Interviewer: How does a binder cover exposed aromatic and aliphatic side chains while satisfying the backbone groups and acidic residues beside them? That is the problem at this site on a bacterial HTH cro/C1-type domain-containing protein.

The target is: MNVEIYENVWDALADTEQEAANLKARSALLYEIRKAVQRWGIPQEEAAKRLGLTRPRINDLLRGKLAKFSLDALVNIAASAHLDIEIRVKEVA

The starting 90-residue minibinder is: SKDADKAIAELREVGGDVGKKGIKLARKADRLLSASRTKFNLAHIKQGKNWLKSKAEEIAEASGDPEKGAEAIRILKDLAEKVVEKWKSQ

Predicted starting complex, target first:
């Protein structure tokens, strides 16, 4: 079997380019949200209230359970965390 | 890899829909086991591990057979841990 070269973890795990792109976007948002919450340095229950999340939901978020969150959900959570999202798109030749 | 091949053989013995879906997931893990270390950082490979574990739980939860589901979870979570372990050892 040939050794595969992958630029991103999600290129290896996804079945399609579309799935990979979605996972990459969600992974980036989840990472930034987790960083923001960690930087707050407040108890998890207070972070949940601030984000409008239940305790199980914030547990999933902080444990990095990406499969549990849609892109829409992550965008909404990022907004609740007062993160400003800039989307950069470039065409690949 | 030997780790993925062993997991696939075990999942084949588990059988059923759980076994088939588990084998598909194990093949995805094998792609990470074969990937070049220089393309990933630790945070990215850990995200992949966590994703694999979550998918294993979904497969087991969809199962109508708790014993097969539990065995599939054990096999797949162990394989997911080996992804990080092997990446660190490269």
């Amino acid at each position: 079997m040939n050794v595969e070269i992958y630029e991103n973890v999600w290129d290896a795990l996804a079945d399609t380019e579309q799935e990979a792109a979605n996972l990459k976007a969600r992974s980036a948002l989840l990472y930034e949200i987790r960083k923001a919450v960690q930087r707050w340095g407040i108890p998890q229950e207070e972070a949940a209230k601030r984000l409008g999340l239940t305790r199980p939901r914030i547990n999933d978020l902080l444990r990095g359970k990406l499969a549990k969150f849609s892109l829409d959900a992550l965008v909404n959570i990022a907004a609740s965390a007062h993160l400003d999202i800039e989307i950069r798109v470039k065409e690949v030749a | 890899s030997k780790d993925a091949d062993k997991a696939i053989a075990e999942l084949r013995e588990v059988g059923g829909d759980v076994g088939k879906k588990g084998i598909k997931l194990a093949r995805k893990a094998d792609r990470l086991l074969s990937a070049s270390r220089t393309k990933f950082n630790l945070a990215h490979i850990k995200q992949g591990k966590n994703w694999l574990k979550s998918k294993a739980e979904e497969i087991a939860e969809a199962s109508g057979d708790p014993e097969k589901g539990a065995e599939a979870i054990r096999i797949l979570k162990d394989l997911a841990e080996k992804v990080v372990e092997k990446w660190k050892s490269q």

Designer: The structures and binding effects are all computed, with no experimental test behind them. Each mutant is compared with the parent sequence, meaning the best design up to that point.

Interviewer: Binder Ser34, in helix 2, only grazes target Glu4. Characterise the binding outcome of S34M.

Designer: Predicted binding is essentially unchanged, so the parent sequence stays. Methionine rests against target Met1, a contact at the chain's end that seems to add little.

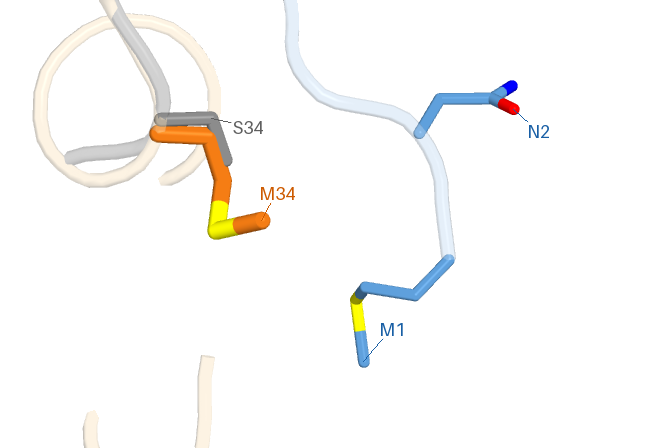
S34M beside target Met1 and Asn2, with the old side chain gray, the new one orange and target residues blue. Each close-up shows one of several predicted models, with close polar atoms joined by dashes; the text goes by what most predictions agree on, which may be fewer bonds.

Interviewer: Binder Ser34, Gly48 and Glu57 lightly touch the target at Glu4, the Val9/Trp10/Leu13 patch and Lys65, respectively. Would dropping S34K+G48Y+E57G mean missing a better binder?

Designer: No, drop it; predicted binding declines, and no reliable complex emerges. Tyrosine may crowd that hydrophobic patch, but the changes cannot be separated.

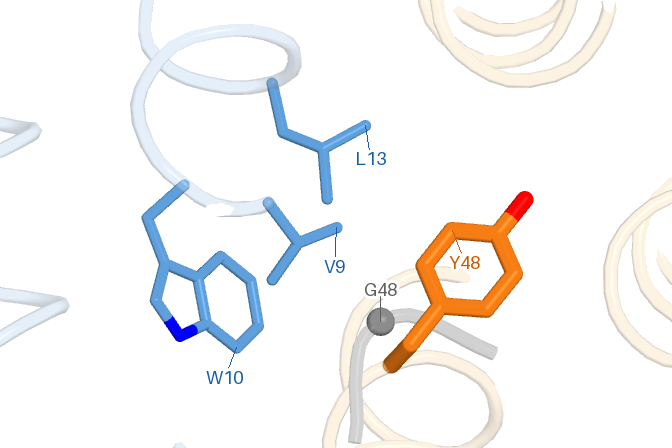
G48Y with target Val9, Trp10 and Leu13.

Interviewer: Binder Phe40, in helix 3, lies against target Tyr6, Asn8 and Val9. Explain what F40E does to binding.

Designer: It enhances predicted binding and enters the parent sequence. Glutamate only brushes target Asn8, but the binder shifts, and its Ser34 and Ser36 now form backbone-to-backbone hydrogen bonds with target Tyr6. Binder Lys28 loses a hydrogen bond to target Leu13, and binder Leu32 leaves target Ala12. Removing the bulky ring probably allows a backbone pairing worth more than the lost contacts.

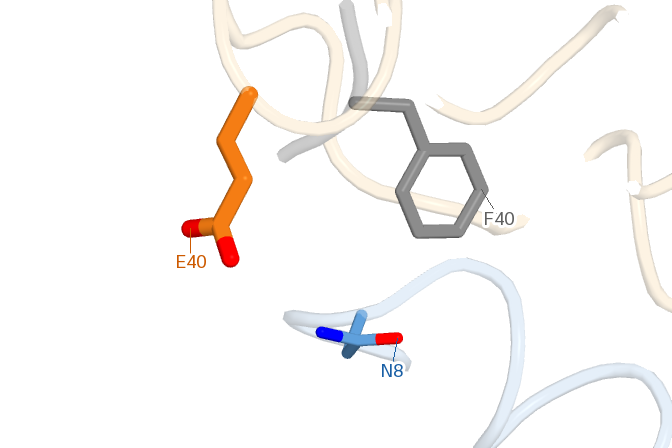
F40E near target Asn8, with the old binder laid onto the new pose.

Interviewer: Binder Arg31, in helix 2, contacts target Tyr6 and Ala12 and hydrogen-bonds to the target backbone at Ala12 and Ala14. Would R31W disrupt binding?

Designer: Yes, modelled binding is severely disrupted, leaving no dependable placement. Arginine offers a flexible stem for packing and a tip with several hydrogen-bond donors, a combination that a rigid indole probably cannot replace.

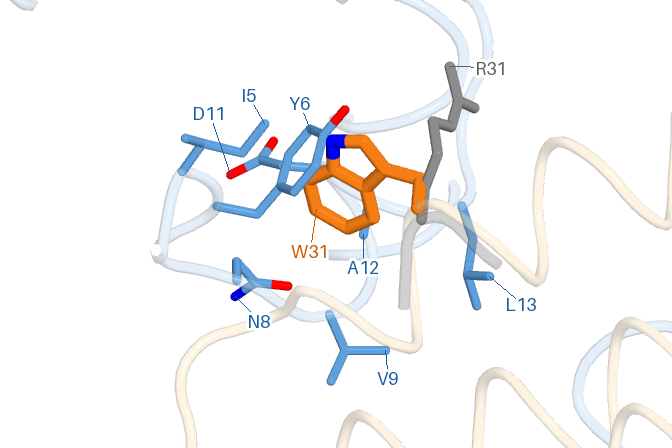
R31W laid onto the earlier design's pose, near target Tyr6, Val9, Ala12 and Leu13.

Interviewer: Binder Ser34 now sits against target Tyr6 and pairs with its backbone. Does S34R strengthen binding?

Designer: No, predicted binding stays about the same. Arginine keeps both interactions and reaches target Glu4. The backbone bond, which needs no particular side chain, may be what counts.

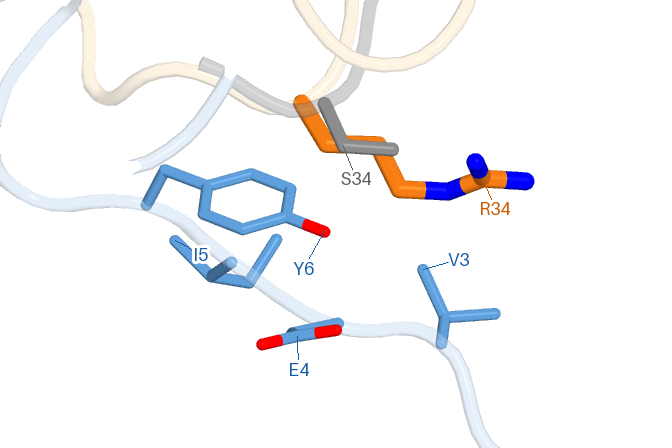
S34R alongside target Val3, Glu4, Ile5 and Tyr6.

Interviewer: Binder Leu32 contacts target Val9 and Leu13, and binder Ser36 hydrogen-bonds to target Tyr6. Binder Asn41 bonds to the target backbone at Glu7 and Val9. Characterise the outcome of L32H+S36L+N41F.

Designer: Predicted binding is greatly impaired, with no trustworthy bound arrangement. Leucine and phenylalanine cannot make side-chain hydrogen bonds, and histidine brings polarity to a greasy contact. Any of these could be responsible.

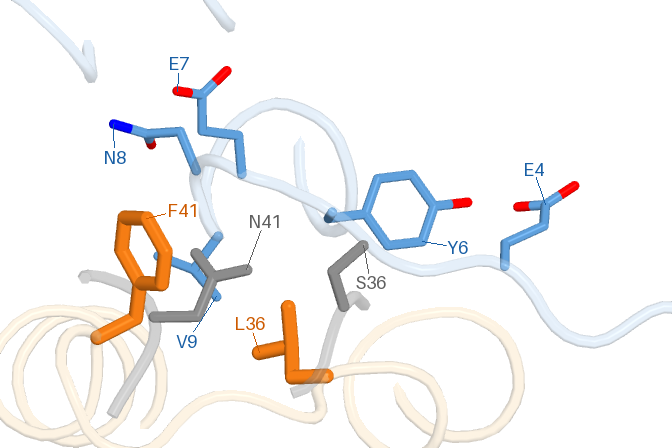
S36L+N41F with target Glu4, Tyr6, Glu7, Asn8 and Val9.

Interviewer: Binder Lys28 leans on target Leu13 and forms a salt bridge with target Asp15. Binder Ser34 pairs with target Tyr6, and binder Gly48 skims the hydrophobic patch. If I drop K28V+S34Y+G48K, do I miss a better binder?

Designer: No, computed binding declines sharply, and the binder's position becomes uncertain. Losing the salt bridge or burying lysine against the patch could explain it, though neither is tested alone.

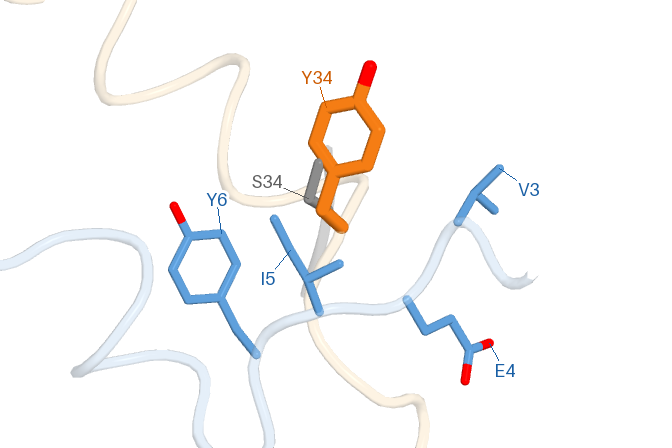
S34Y beside target Val3, Glu4, Ile5 and Tyr6.

Interviewer: The parent sequence still has Ser34 against target Tyr6. Explain what S34K does by itself.

Designer: It leaves predicted binding about the same. Lysine preserves the packing and backbone bond with target Tyr6, again suggesting that the side chain matters little here.

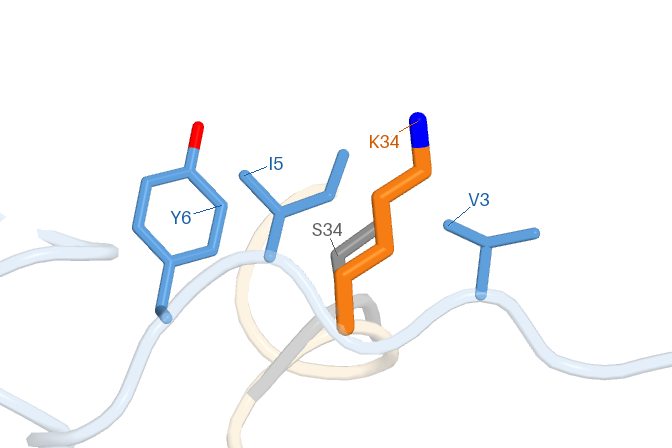
S34K with target Val3, Ile5 and Tyr6.

Interviewer: Binder Gly48, in helix 3, scarcely reaches target Val9, Trp10 and Leu13. Would G48A disrupt binding?

Designer: No, it enhances modelled binding and joins F40E in the parent sequence. The new methyl group meets target Trp10, probably filling a small gap. Alanine also favors a helix more than glycine does.

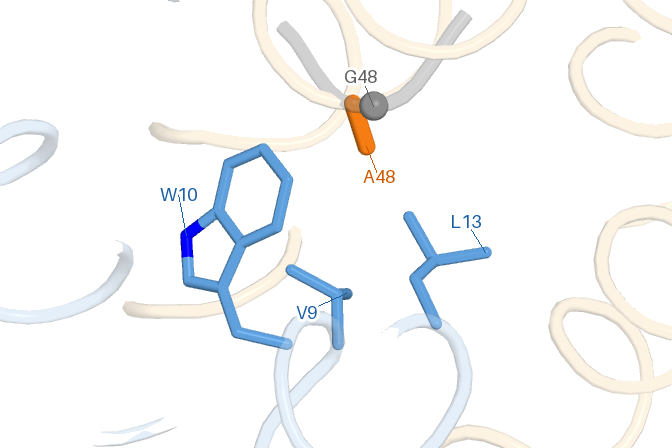
G48A facing target Val9, Trp10 and Leu13.

Interviewer: Binder Ser36 bonds to target Tyr6. Binder His44 hydrogen-bonds to target Ser27 and touches target Tyr31, while binder Lys46 sits near the target's likewise positive Arg34. Does S36P+H44L+K46D strengthen binding?

Designer: No, predicted binding stays level, so none is kept. Proline contacts target Glu7, leucine contacts target Val9, and aspartate finds no steady partner. Hydrogen bonds disappear, including one from binder Gln47 to target Ser27. New packing and relief of charge repulsion may offset those losses.

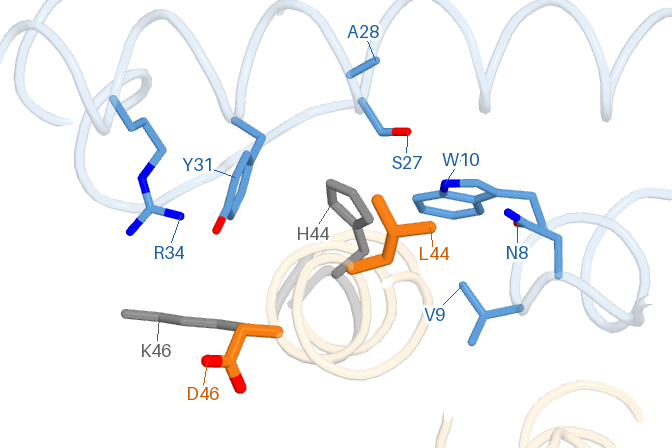
H44L+K46D with target Val9, Ser27, Tyr31 and Arg34.

Interviewer: With G48A in place, binder Ser34 still pairs with target Tyr6. Characterise the outcome of S34R in this background.

Designer: Computed binding is again about unchanged, and serine stays. Arginine retains the pairing, touches target Val3 and Glu4, and bonds to the latter's backbone. The cost of ordering a long side chain may cancel the gain.

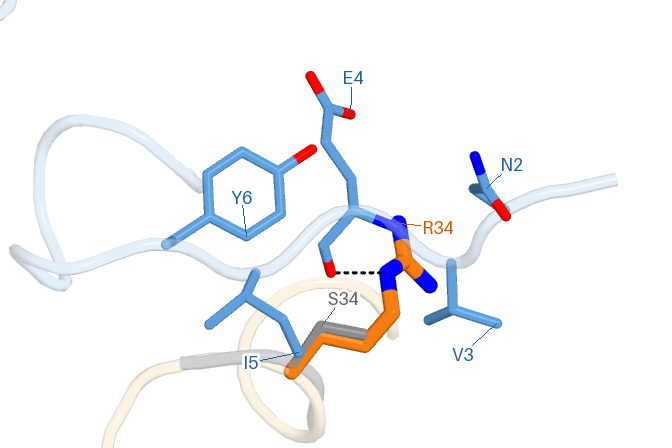
S34R near target Asn2, Val3, Glu4, Ile5 and Tyr6.

Interviewer: Binder Trp51, in helix 3, nestles among target Trp10, Leu13, Leu23 and Ala67. Would leaving W51N off the panel mean missing a better binder?

Designer: No, predicted binding falls steeply. Asparagine keeps only the contact with target Trp10, and is presumably too small and polar to cover the hydrophobic surface that the indole spans.

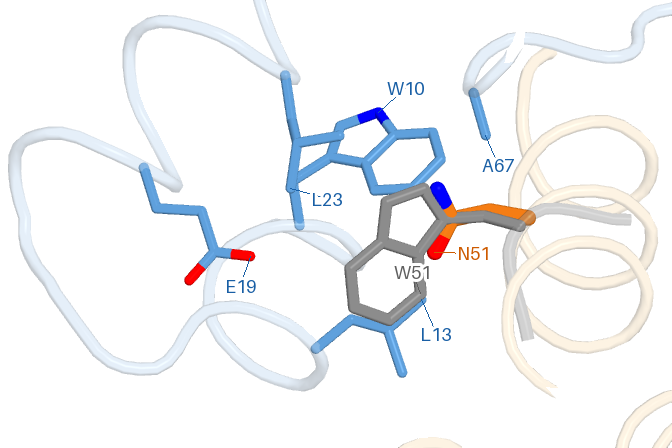
W51N among target Trp10, Leu13, Glu19, Leu23 and Ala67.

Interviewer: Binder Ala35, in a loop, grazes target Tyr6 and Val9. Binder Ala43 and Ala48 meet target Tyr31 and Trp10, respectively. Explain what A35L+A43M+A48Q does to binding.

Designer: It greatly impairs predicted binding. Leucine presses on target Tyr6 and Val9, methionine on target Tyr31, and glutamine on target Val9, Trp10 and Leu13. Yet binder Leu32 and Asn41 lose some packing, and binder Ser36 loses a hydrogen bond. Polar glutamine may wedge the surfaces apart, although the other changes could contribute.

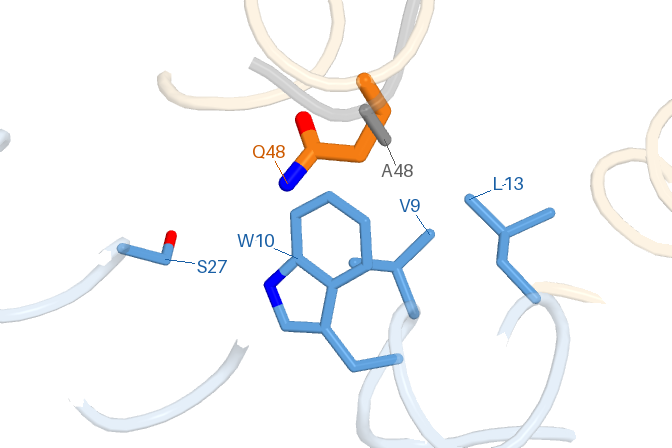
A48Q with target Val9, Trp10, Leu13 and Ser27.

Interviewer: Binder Glu10, in helix 1, and Leu42, in helix 3, have no steady target contact, and binder Ala35 only brushes target Tyr6 and Val9. Would E10K+A35V+L42Y disrupt binding?

Designer: No, it enhances predicted binding, and all three enter the parent sequence. Valine settles against target Tyr6 and Val9, while the new lysine and tyrosine make no lasting contact. Binder Arg37 gains a salt bridge to target Glu4, though binder Leu32 and Leu52 lose some packing. Valine's fit is a plausible cause, but it is not isolated, and leucine reaches the same partners in the previous mutant.

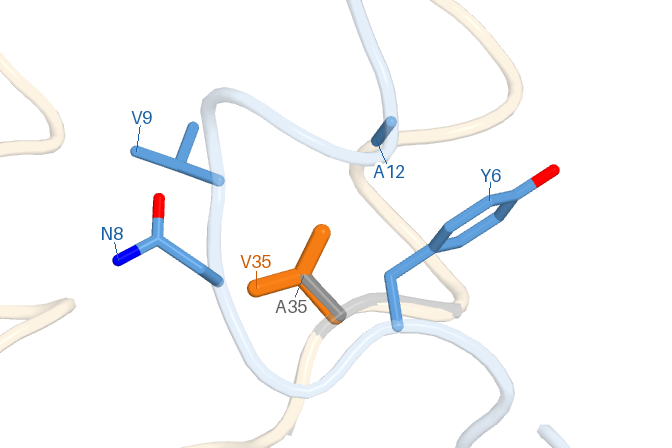
A35V beside target Tyr6, Asn8, Val9 and Ala12.

Interviewer: Binder Lys28 contacts target Leu13 and Asp15, while binder Leu33 and Ser54 just reach target Asn2 and Ala67, respectively. Does K28R+L33I+S54R strengthen binding?

Designer: No, modelled binding gets weaker. Binder Arg28 forms salt bridges with target Asp15 and Glu19 and bonds to the backbone of target Leu13. Binder Arg54 rests on target Ala67, isoleucine remains peripheral, and binder Leu52 regains target Leu13. These contacts do not explain the decline.

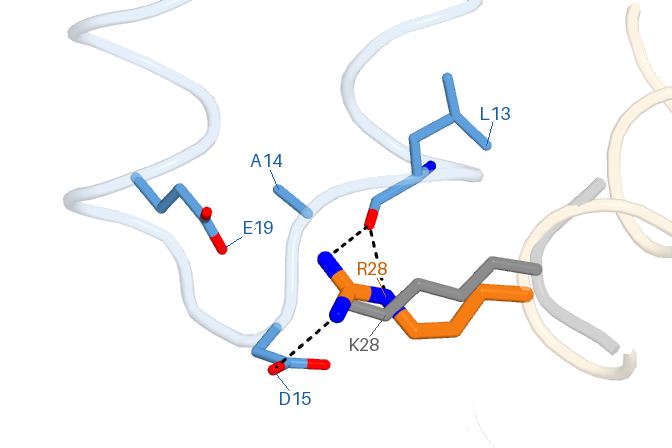
K28R with target Leu13, Ala14, Asp15 and Glu19.

Interviewer: Binder Ala43, in helix 3, lies against target Tyr31. Characterise the binding outcome of A43R.

Designer: Predicted binding is much the same, so alanine stays. Arginine also contacts target Tyr31, and binder His44 gains packing against target Ser27. There seems to be room for a longer side chain, but little reward.

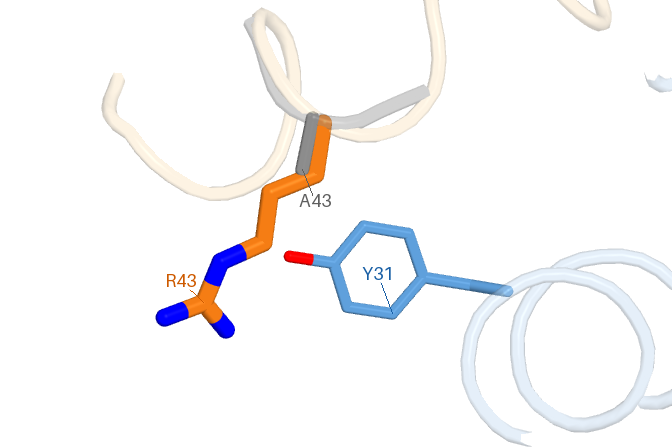
A43R next to target Tyr31.

Interviewer: Which design comes out best overall?

Designer: The one carrying E10K+A35V+F40E+L42Y+G48A. It is predicted to bind far better than the starting design, and its interface is modelled with confidence.

Its sequence is: SKDADKAIAKLREVGGDVGKKGIKLARKADRLLSVSRTKENYAHIKQAKNWLKSKAEEIAEASGDPEKGAEAIRILKDLAEKVVEKWKSQ

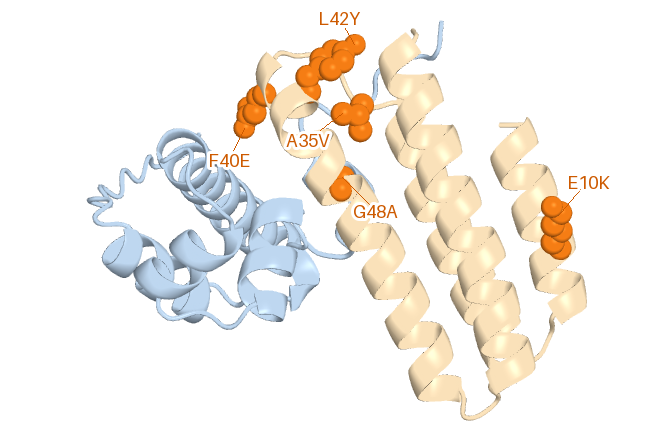
The whole final complex, with the target pale blue, the binder pale orange and side chains that differ from the start as orange spheres.

Interviewer: What does this target want from a binder?

Designer: The predictions favor a closely fitted hydrophobic center. A large aromatic at binder position 51 covers target Trp10, Leu13, Leu23 and Ala67, with a small alanine at binder position 48 and a leucine at 32 alongside.

They also favor hydrogen bonds along the target's exposed backbone. Binder positions 34 and 36 pair with target Tyr6, and binder Asn41 bonds to target Glu7 and Val9. The Tyr6 pairing appears when glutamate replaces phenylalanine at binder position 40, and binder Val35 fits beside it. Binder Arg31 supplies both packing and a bond to the backbone of target Ala12. Around the edge, binder Lys28 and Arg37 meet target Asp15 and Glu4, while binder His44 and Gln47 bond to target Ser27.

Interviewer: And what should a design avoid?

Designer: The predictions argue most directly against a small polar residue at binder position 51 or tryptophan at 31. Every mutant with something larger than alanine at binder position 48 also fares worse, though always in the company of other changes. Longer side chains placed singly at binder positions 34 or 43 bring no expected gain in binding, so an extra contact is not enough reason to keep a change.